# Side-chain swaps in an antibody Fv against ribosomal protein L30

The target is bacterial 50S ribosomal protein L30: MTDVATKPKGPSRRARKAAGGRAIKVTLVRSLIGSPRDQRETAKGLGLRKLRSHAVLEDTPAVRGMVRKIAHAVEVETVEKP

The starting Fv, numbered sequentially along each chain, is: VH: EVQLQQSGPELVQPGASVKISCKTSGYRLIPNRIHWVKQSHGKSLEWIGGIIVVLGIASYKQSFKDKATLTVDKSSSTAYMELNSLTSEDSAVYYCATIQFKYWGQGTLVTVSA VL: DILLTQSPAILSVSPGERVSFSCRASQSVGNELHWFQQRINGSPRLLIEYASSLRSGIPSRFSGSGSGTDFTLTINSVESEDIADYYCQQGYSYPFTFGSGTKLEIK

Backbone model:
Amino acid sequence: MTDVATKPKGPSRRARKAAGGRAIKVTLVRSLIGSPRDQRETAKGLGLRKLRSHAVLEDTPAVRGMVRKIAHAVEVETVEKP
Amino acid sequence: EVQLQQSGPELVQPGASVKISCKTSGYRLIPNRIHWVKQSHGKSLEWIGGIIVVLGIASYKQSFKDKATLTVDKSSSTAYMELNSLTSEDSAVYYCATIQFKYWGQGTLVTVSA
Amino acid sequence: DILLTQSPAILSVSPGERVSFSCRASQSVGNELHWFQQRINGSPRLLIEYASSLRSGIPSRFSGSGSGTDFTLTINSVESEDIADYYCQQGYSYPFTFGSGTKLEIK
Repeated sequence: MTDVATKPKGPSRRARKAAGGRAIKVTLVRSLIGSPRDQRETAKGLGLRKLRSHAVLEDTPAVRGMVRKIAHAVEVETVEKP
Repeated sequence: EVQLQQSGPELVQPGASVKISCKTSGYRLIPNRIHWVKQSHGKSLEWIGGIIVVLGIASYKQSFKDKATLTVDKSSSTAYMELNSLTSEDSAVYYCATIQFKYWGQGTLVTVSA
Repeated sequence: DILLTQSPAILSVSPGERVSFSCRASQSVGNELHWFQQRINGSPRLLIEYASSLRSGIPSRFSGSGSGTDFTLTINSVESEDIADYYCQQGYSYPFTFGSGTKLEIK
């Protein structure tokens, strides 16, 4: 209804996360020892080095892709921005 | 304490779909993942899958990948499981569970009539 | 998938007796083995997590032991309220799996 061609460029809630709006806390809750290398590298890329460590990250498409690869091994929760 | 309230029993015809809800409540705990479990009559429990609530990312046991669809509505704190193309093999009690299976819903009986 | 084999299928004991439930995994699950109780018409209830950690609010007559592939749930003095099915569950890898269950009957 309201999405005509003249709509200004900017963040859209339909397809994008709010820029700089939310953080997520990703905690490694399952060991990736013996897992495929791409999963171990994904955990390193998120800053998850050892069991029970966590990282506070922005909720971006890139972060979501990494979480999806190791979804079985992490817990994710919303945290307030600093 | 976290409470999980599931939608009521369903009597459905073969080939139909059903959507089961699991509403969470509790002031101090926001579940990070909701699991779904099937229990056929006289049989053990079978993990269907789980969904990361914050991101809406679902993981499935392979045998359920084409049967079940997990979603979540964060604004209502409600998780959903849709089962499609129902057959008599899908007749079971379905549970939602969270926080490393510490909290379980009451179960939803699905009966697929012949 | 990690297969969990529970034995025996049925345990029938008198009140006050000590009873043990066995769960064997087809491969190591470390300590990611959890025990549940399910009474008739009830939802599963977590008793023991991580092989041996008793959940708050669960009676101390319940205990768990084991690691790797062989796990035991023990009730040191069975009470009538313990009539239920008991399941083990591995949380080591997806898909999570449950054992076939052991039914406890009280004479």

All structures and outcomes here come from computation, and none has been measured.

## Trial 1: heavy I57V

Heavy I57V, in CDR-H2, is predicted to be harmful. Ile57 rests against Val67 and Arg68 on a target helix, whereas the valine variant cannot be placed reliably. Valine is one carbon shorter, so reach may matter here. The starting design stays.

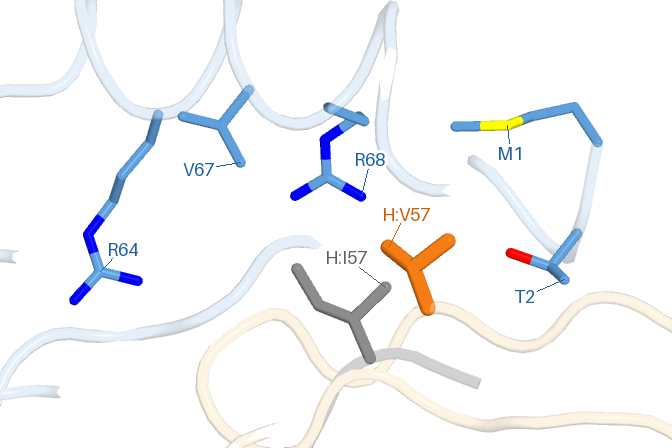
Heavy I57V, with the old side chain in gray, the new one in orange and target residues, including Arg64, Val67 and Arg68, in blue. These views use one predicted model apiece and draw its polar contacts as dashes; a bond that most other predictions lack is treated as absent in the text.

## Trial 2: light S93T

Predicted binding is improved by light S93T, in CDR-L3. Ser93 only grazes target Arg30, and Thr93 only grazes target His72. The new contacts arise elsewhere: light Glu32 meets target Arg30, and light Tyr94 reaches target Ala71. The β-branched threonine may act indirectly by settling the loop. The swap is carried forward.

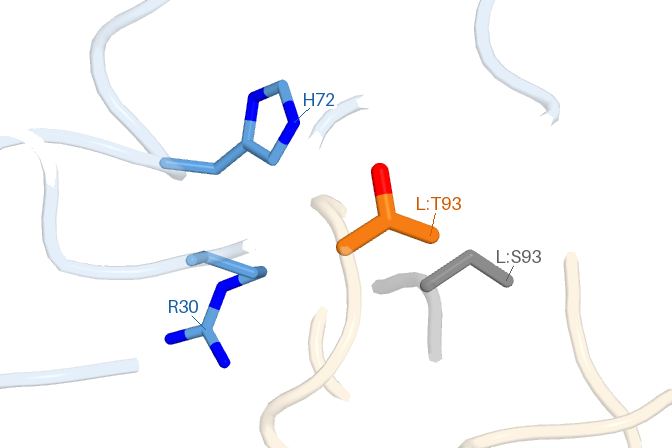
Light S93T with target Arg30 and His72.

## Trial 3: heavy L55Y/light Y94N

Heavy L55Y/light Y94N gives a large predicted loss and is dropped. Heavy Leu55, in CDR-H2, sits among target Ile24, Arg64, Val67 and Val76, where helix meets strands, and light Tyr94 covers target Ala71 and His72. The variant has no dependable binding position. Tyrosine may crowd the first site and asparagine may leave the second uncovered, but their effects cannot be separated.

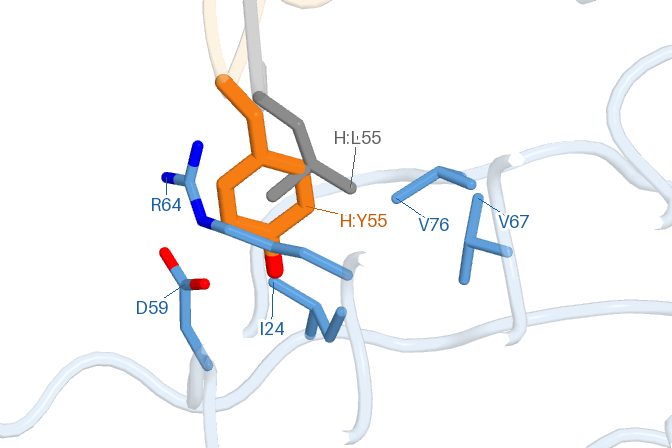
Heavy L55Y laid onto the earlier design's pose, with target Ile24, Arg64, Val67 and Val76.

## Trial 4: heavy L55M

Heavy L55M is predicted to boost binding. Like leucine, Met55 contacts target Ile24, Arg64, Val67 and Val76 and hydrogen-bonds to Arg64 through its own backbone. The Fv shifts, and heavy Val54 loses touch with target Thr78. These contacts do not explain the gain, though a flexible, unbranched side chain may fit this largely nonpolar site more comfortably. Met55 joins light Thr93 in the best design so far.

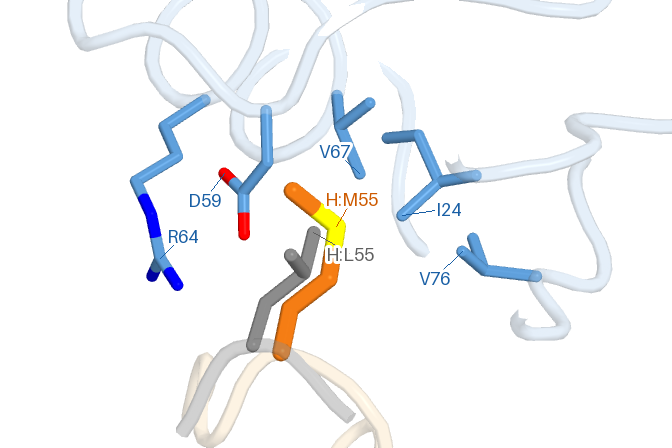
Heavy L55M with target Ile24, Arg64, Val67 and Val76.

## Trial 5: light Y94F

With light Y94F, the Fv is predicted to bind worse. Both rings lie against target Ala71 and His72, although the pose moves. The missing hydroxyl seems to matter, but no specific hydrogen bond accounts for this. Tyr94 is retained.

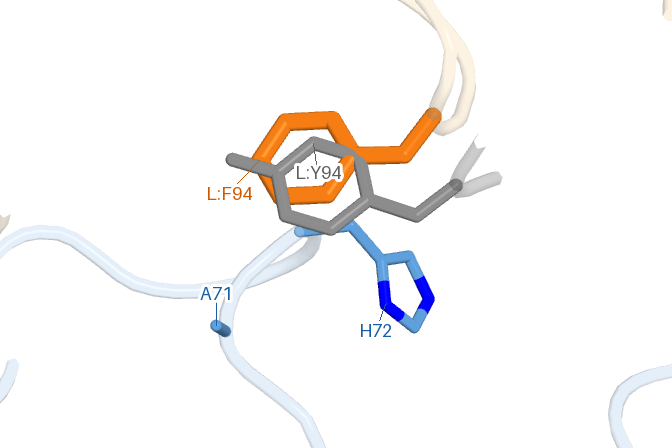
Light Y94F with target Ala71 and His72.

## Trial 6: light F96W

Light F96W, in CDR-L3, is predicted to diminish binding and is set aside. Phenylalanine and tryptophan each make only marginal contact with target Arg30. The larger ring adds no contact of its own and may disturb the surrounding loops, which would fit the shift in pose.

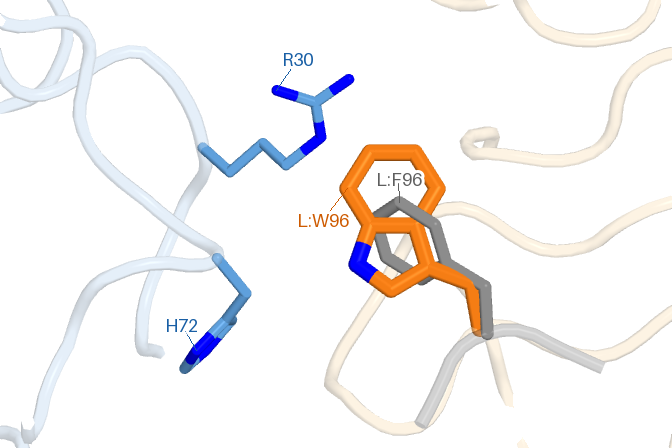
Light F96W with target Arg30 and His72.

## Trial 7: light Y94P

Predicted binding is sharply reduced by light Y94P. Tyrosine covers target Ala71 and His72, while the proline variant finds no convincing placement. Proline removes the aromatic ring and constrains the backbone, and either could be costly. Tyr94 stays.

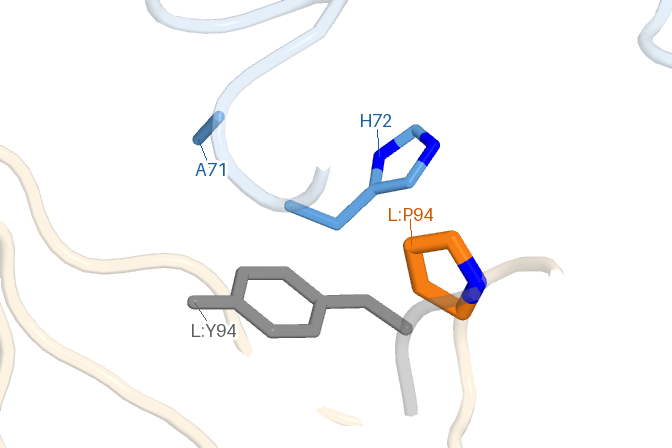
Light Y94P with target Ala71 and His72.

## Trial 8: heavy I52L/light F96L

Heavy I52L/light F96L is predicted to be very harmful and is discarded. In CDR-H2, Leu52 keeps the isoleucine's contacts with target Ala71 and Val76 and adds Glu75, while light Leu96 closes in on target Arg30. As the Fv shifts, heavy Asn32 touches target Glu75 and heavy Arg33 forms a salt bridge with it.

Heavy Met55, however, gains target Arg68 while losing Ile24, Val76 and its hydrogen bond to Arg64. Its displacement may outweigh all the new contacts, although this pair cannot show which swap is responsible.

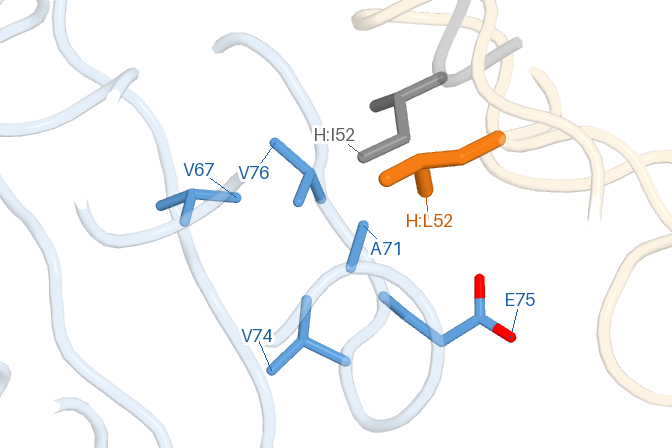
Heavy I52L with target Ala71, Glu75 and Val76.

## Trial 9: heavy I57E/light F96E

The result of heavy I57E/light F96E is a predicted loss. The Fv binds in a different pose, with light Glu96 forming a salt bridge to target Arg30. Heavy Glu57 has no stable partner, whereas isoleucine lay along target Arg64, Val67 and Arg68. Arginines offer nonpolar stems as well as charged tips, so an acid need not suit them better than a hydrocarbon. Neither swap is isolated, and neither is kept.

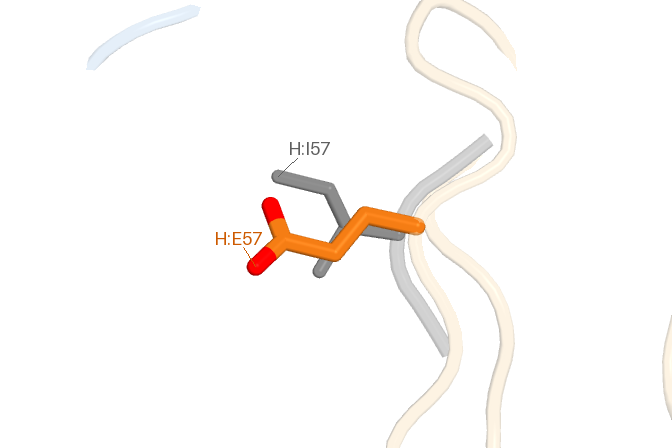
Heavy I57E, with the old binder laid onto the new pose and no target residue near enough to draw.

## Trial 10: heavy V54W

Heavy V54W, in CDR-H2, is predicted to bind far worse. Valine sits against Val76 and Glu77 on a target strand, and with tryptophan the model yields no reliable complex. The bulky indole probably lacks room so close to the strand. Val54 remains.

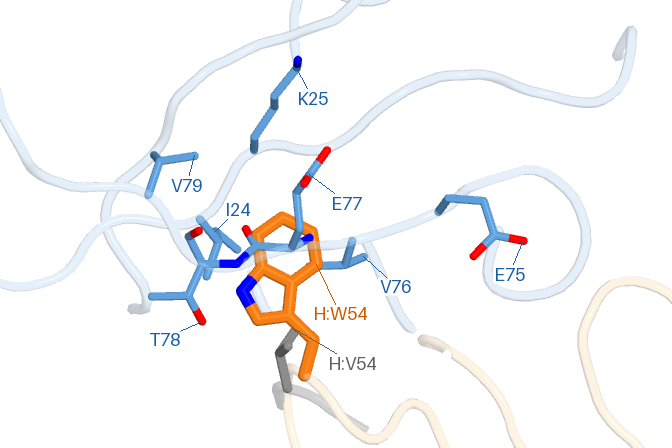
Heavy V54W laid onto the earlier design's pose, with target residues including Val76, Glu77 and Thr78.

## Trial 11: light G91L

Predicted binding is essentially unchanged by light G91L, in CDR-L3. The backbone hydrogen bond to target Arg30 survives a shift in pose, and leucine adds side-chain contact with the same arginine. There appears to be room for a side chain here, but no clear benefit, so Gly91 stays.

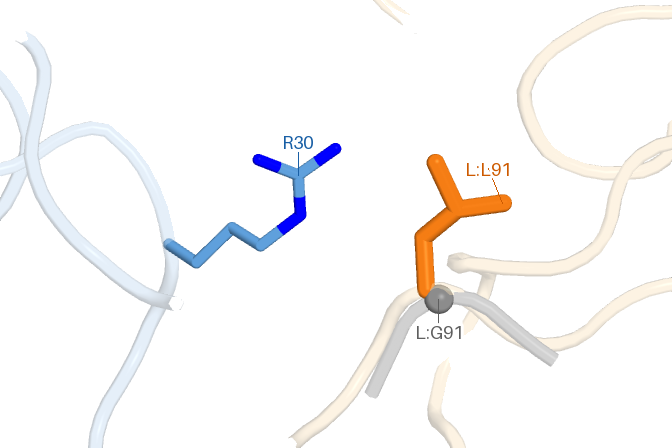
Light G91L with target Arg30.

## Trial 12: heavy N32D/light Y92L

Heavy N32D/light Y92L is predicted to be harmless, with no clear gain, and is not adopted. In CDR-H1, Asn32 only brushes target Glu75, Val76 and Glu77. Asp32 hydrogen-bonds to the Val76 backbone but brings a negative charge near Glu75, and these effects may cancel. In CDR-L3, tyrosine and leucine both just skim target Arg30 and His72, with leucine giving up faint contacts along target Ile33 to Ser35. The pose also shifts.

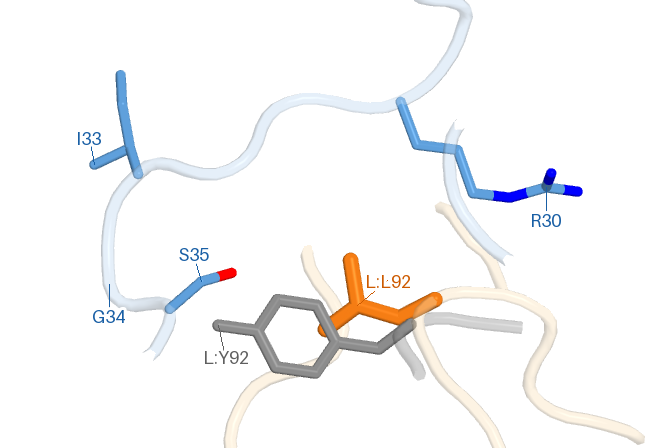
Light Y92L with target Arg30, Ile33, Gly34 and Ser35.

## Trial 13: heavy R33F/light Y92R

A large predicted loss follows heavy R33F/light Y92R, and both swaps are dropped. Heavy Arg33, in CDR-H1, hydrogen-bonds to the backbone of target Ala71 and Val74, which a phenylalanine side chain cannot do. Light Arg92 replaces a lightly engaged tyrosine with a positive charge that could repel target Arg30. The variant's placement is too uncertain to test either explanation.

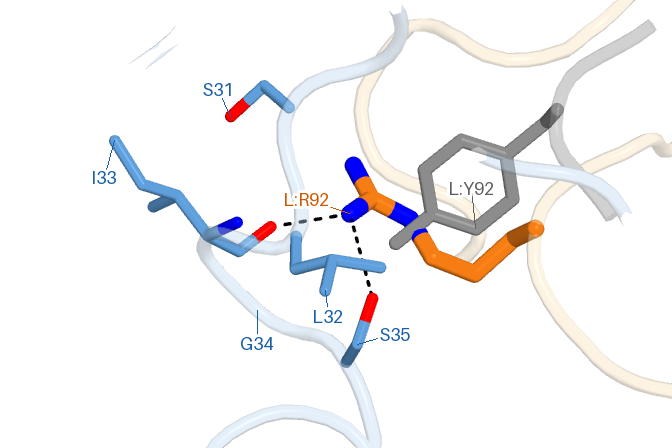
Light Y92R with target Ser31 to Ser35.

## Trial 14: heavy I52L

On its own, heavy I52L is predicted to diminish binding greatly. Isoleucine spans target Ala71 and Val76, whereas this variant has no trustworthy pose. The two side chains are isomers, so the position of the branch seems to matter more than size. This swap could suffice to explain the loss in trial 8. Ile52 is retained.

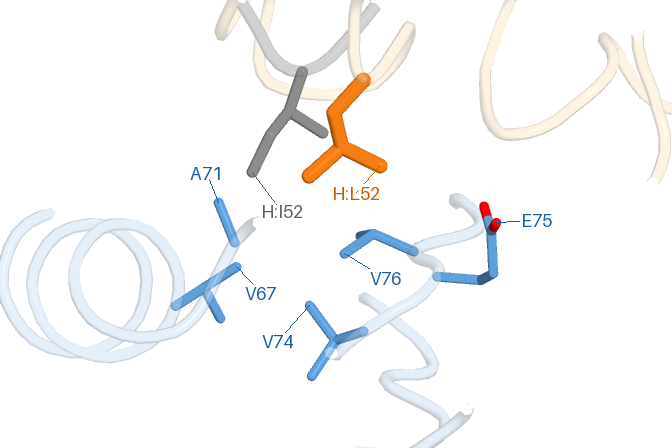
Heavy I52L with target Val67, Ala71 and Val76.

## Trial 15: heavy R33K

Heavy R33K is predicted to be helpful. Lysine preserves the hydrogen bonds to the backbone of target Ala71 and Val74, and as the Fv shifts, heavy Asn32 settles against target Glu75. The compact ammonium group may fit between these carbonyls better than arginine's broad guanidinium. Lys33 enters the best design so far.

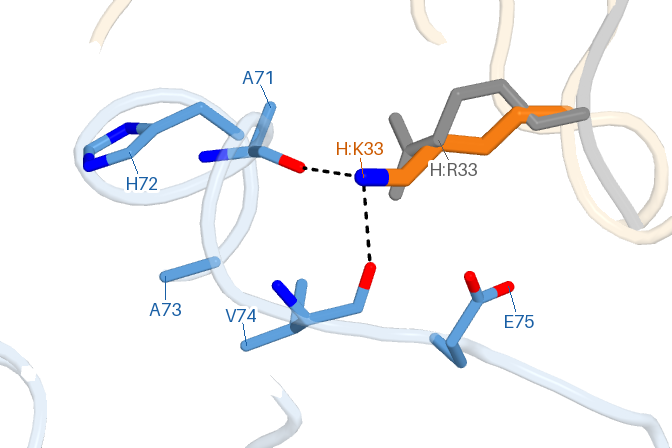
Heavy R33K with target Ala71, Val74 and Glu75.

## Trial 16: heavy N32S/light Y92W

Heavy N32S/light Y92W brings a predicted gain. Heavy Ser32 keeps the asparagine's contact with target Glu75 and adds hydrogen bonds to Glu75 and the Val76 backbone, without the like charge that aspartate brought. Light Trp92 gives up the tyrosine's hydrogen bond to the target Gly34 backbone, instead lying against target Arg30 and hydrogen-bonding to it through its own backbone. A broad indole suits arginine chemically, but neither swap can be credited alone. Both are kept.

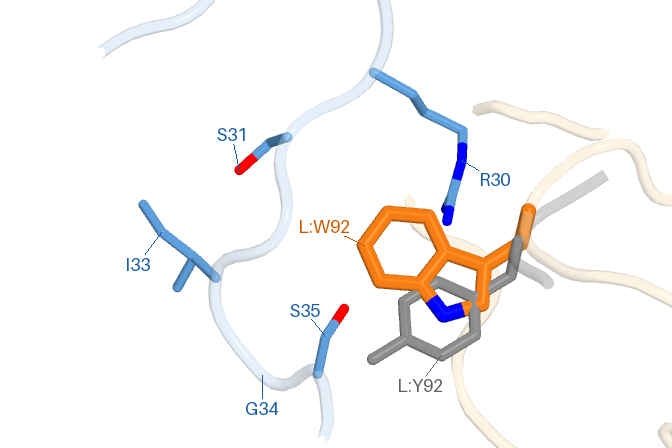
Light Y92W with target Arg30, Ile33 and Gly34.

## The best design

The overall best carries heavy N32S/R33K/L55M and light Y92W/S93T. It is predicted to bind far better than the start, with a confidently modelled interface.

Its sequence is: VH: EVQLQQSGPELVQPGASVKISCKTSGYRLIPSKIHWVKQSHGKSLEWIGGIIVVMGIASYKQSFKDKATLTVDKSSSTAYMELNSLTSEDSAVYYCATIQFKYWGQGTLVTVSA VL: DILLTQSPAILSVSPGERVSFSCRASQSVGNELHWFQQRINGSPRLLIEYASSLRSGIPSRFSGSGSGTDFTLTINSVESEDIADYYCQQGWTYPFTFGSGTKLEIK

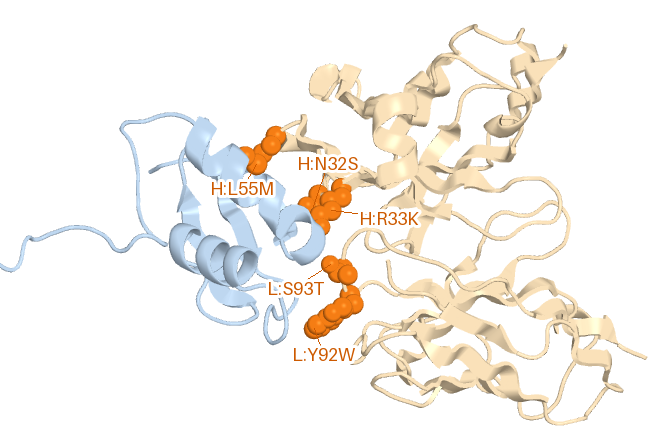
The final complex, with the target in pale blue, the Fv in pale orange and side chains that differ from the start as orange spheres.

## What the predictions favor

The predictions favor closely fitted nonpolar side chains in CDR-H2, across the target surface formed by Ile24, Arg64, Val67, Arg68, Ala71 and Val76. These are isoleucine at heavy 52 and 57, compact valine at 54 and flexible methionine at 55. Even the conservative swaps I52L and I57V are disfavored, as is tryptophan at 54.

The target's exposed backbone at Ala71, Val74 and Val76, together with Glu75, appears to want hydrogen-bonding partners. Lysine is preferred to arginine at heavy 33, and a small, neutral serine fits at heavy 32.

On the light chain, the predictions favor tyrosine at 94 over target Ala71 and His72, threonine at 93, and tryptophan at 92 against target Arg30, although Trp92 is supported only together with heavy Ser32. Phenylalanine or proline at light 94 and tryptophan at light 96 are best avoided. Added salt bridges bring no net predicted benefit in the variants that also lose CDR-H2 contacts, so preserving that nonpolar fit appears to come first.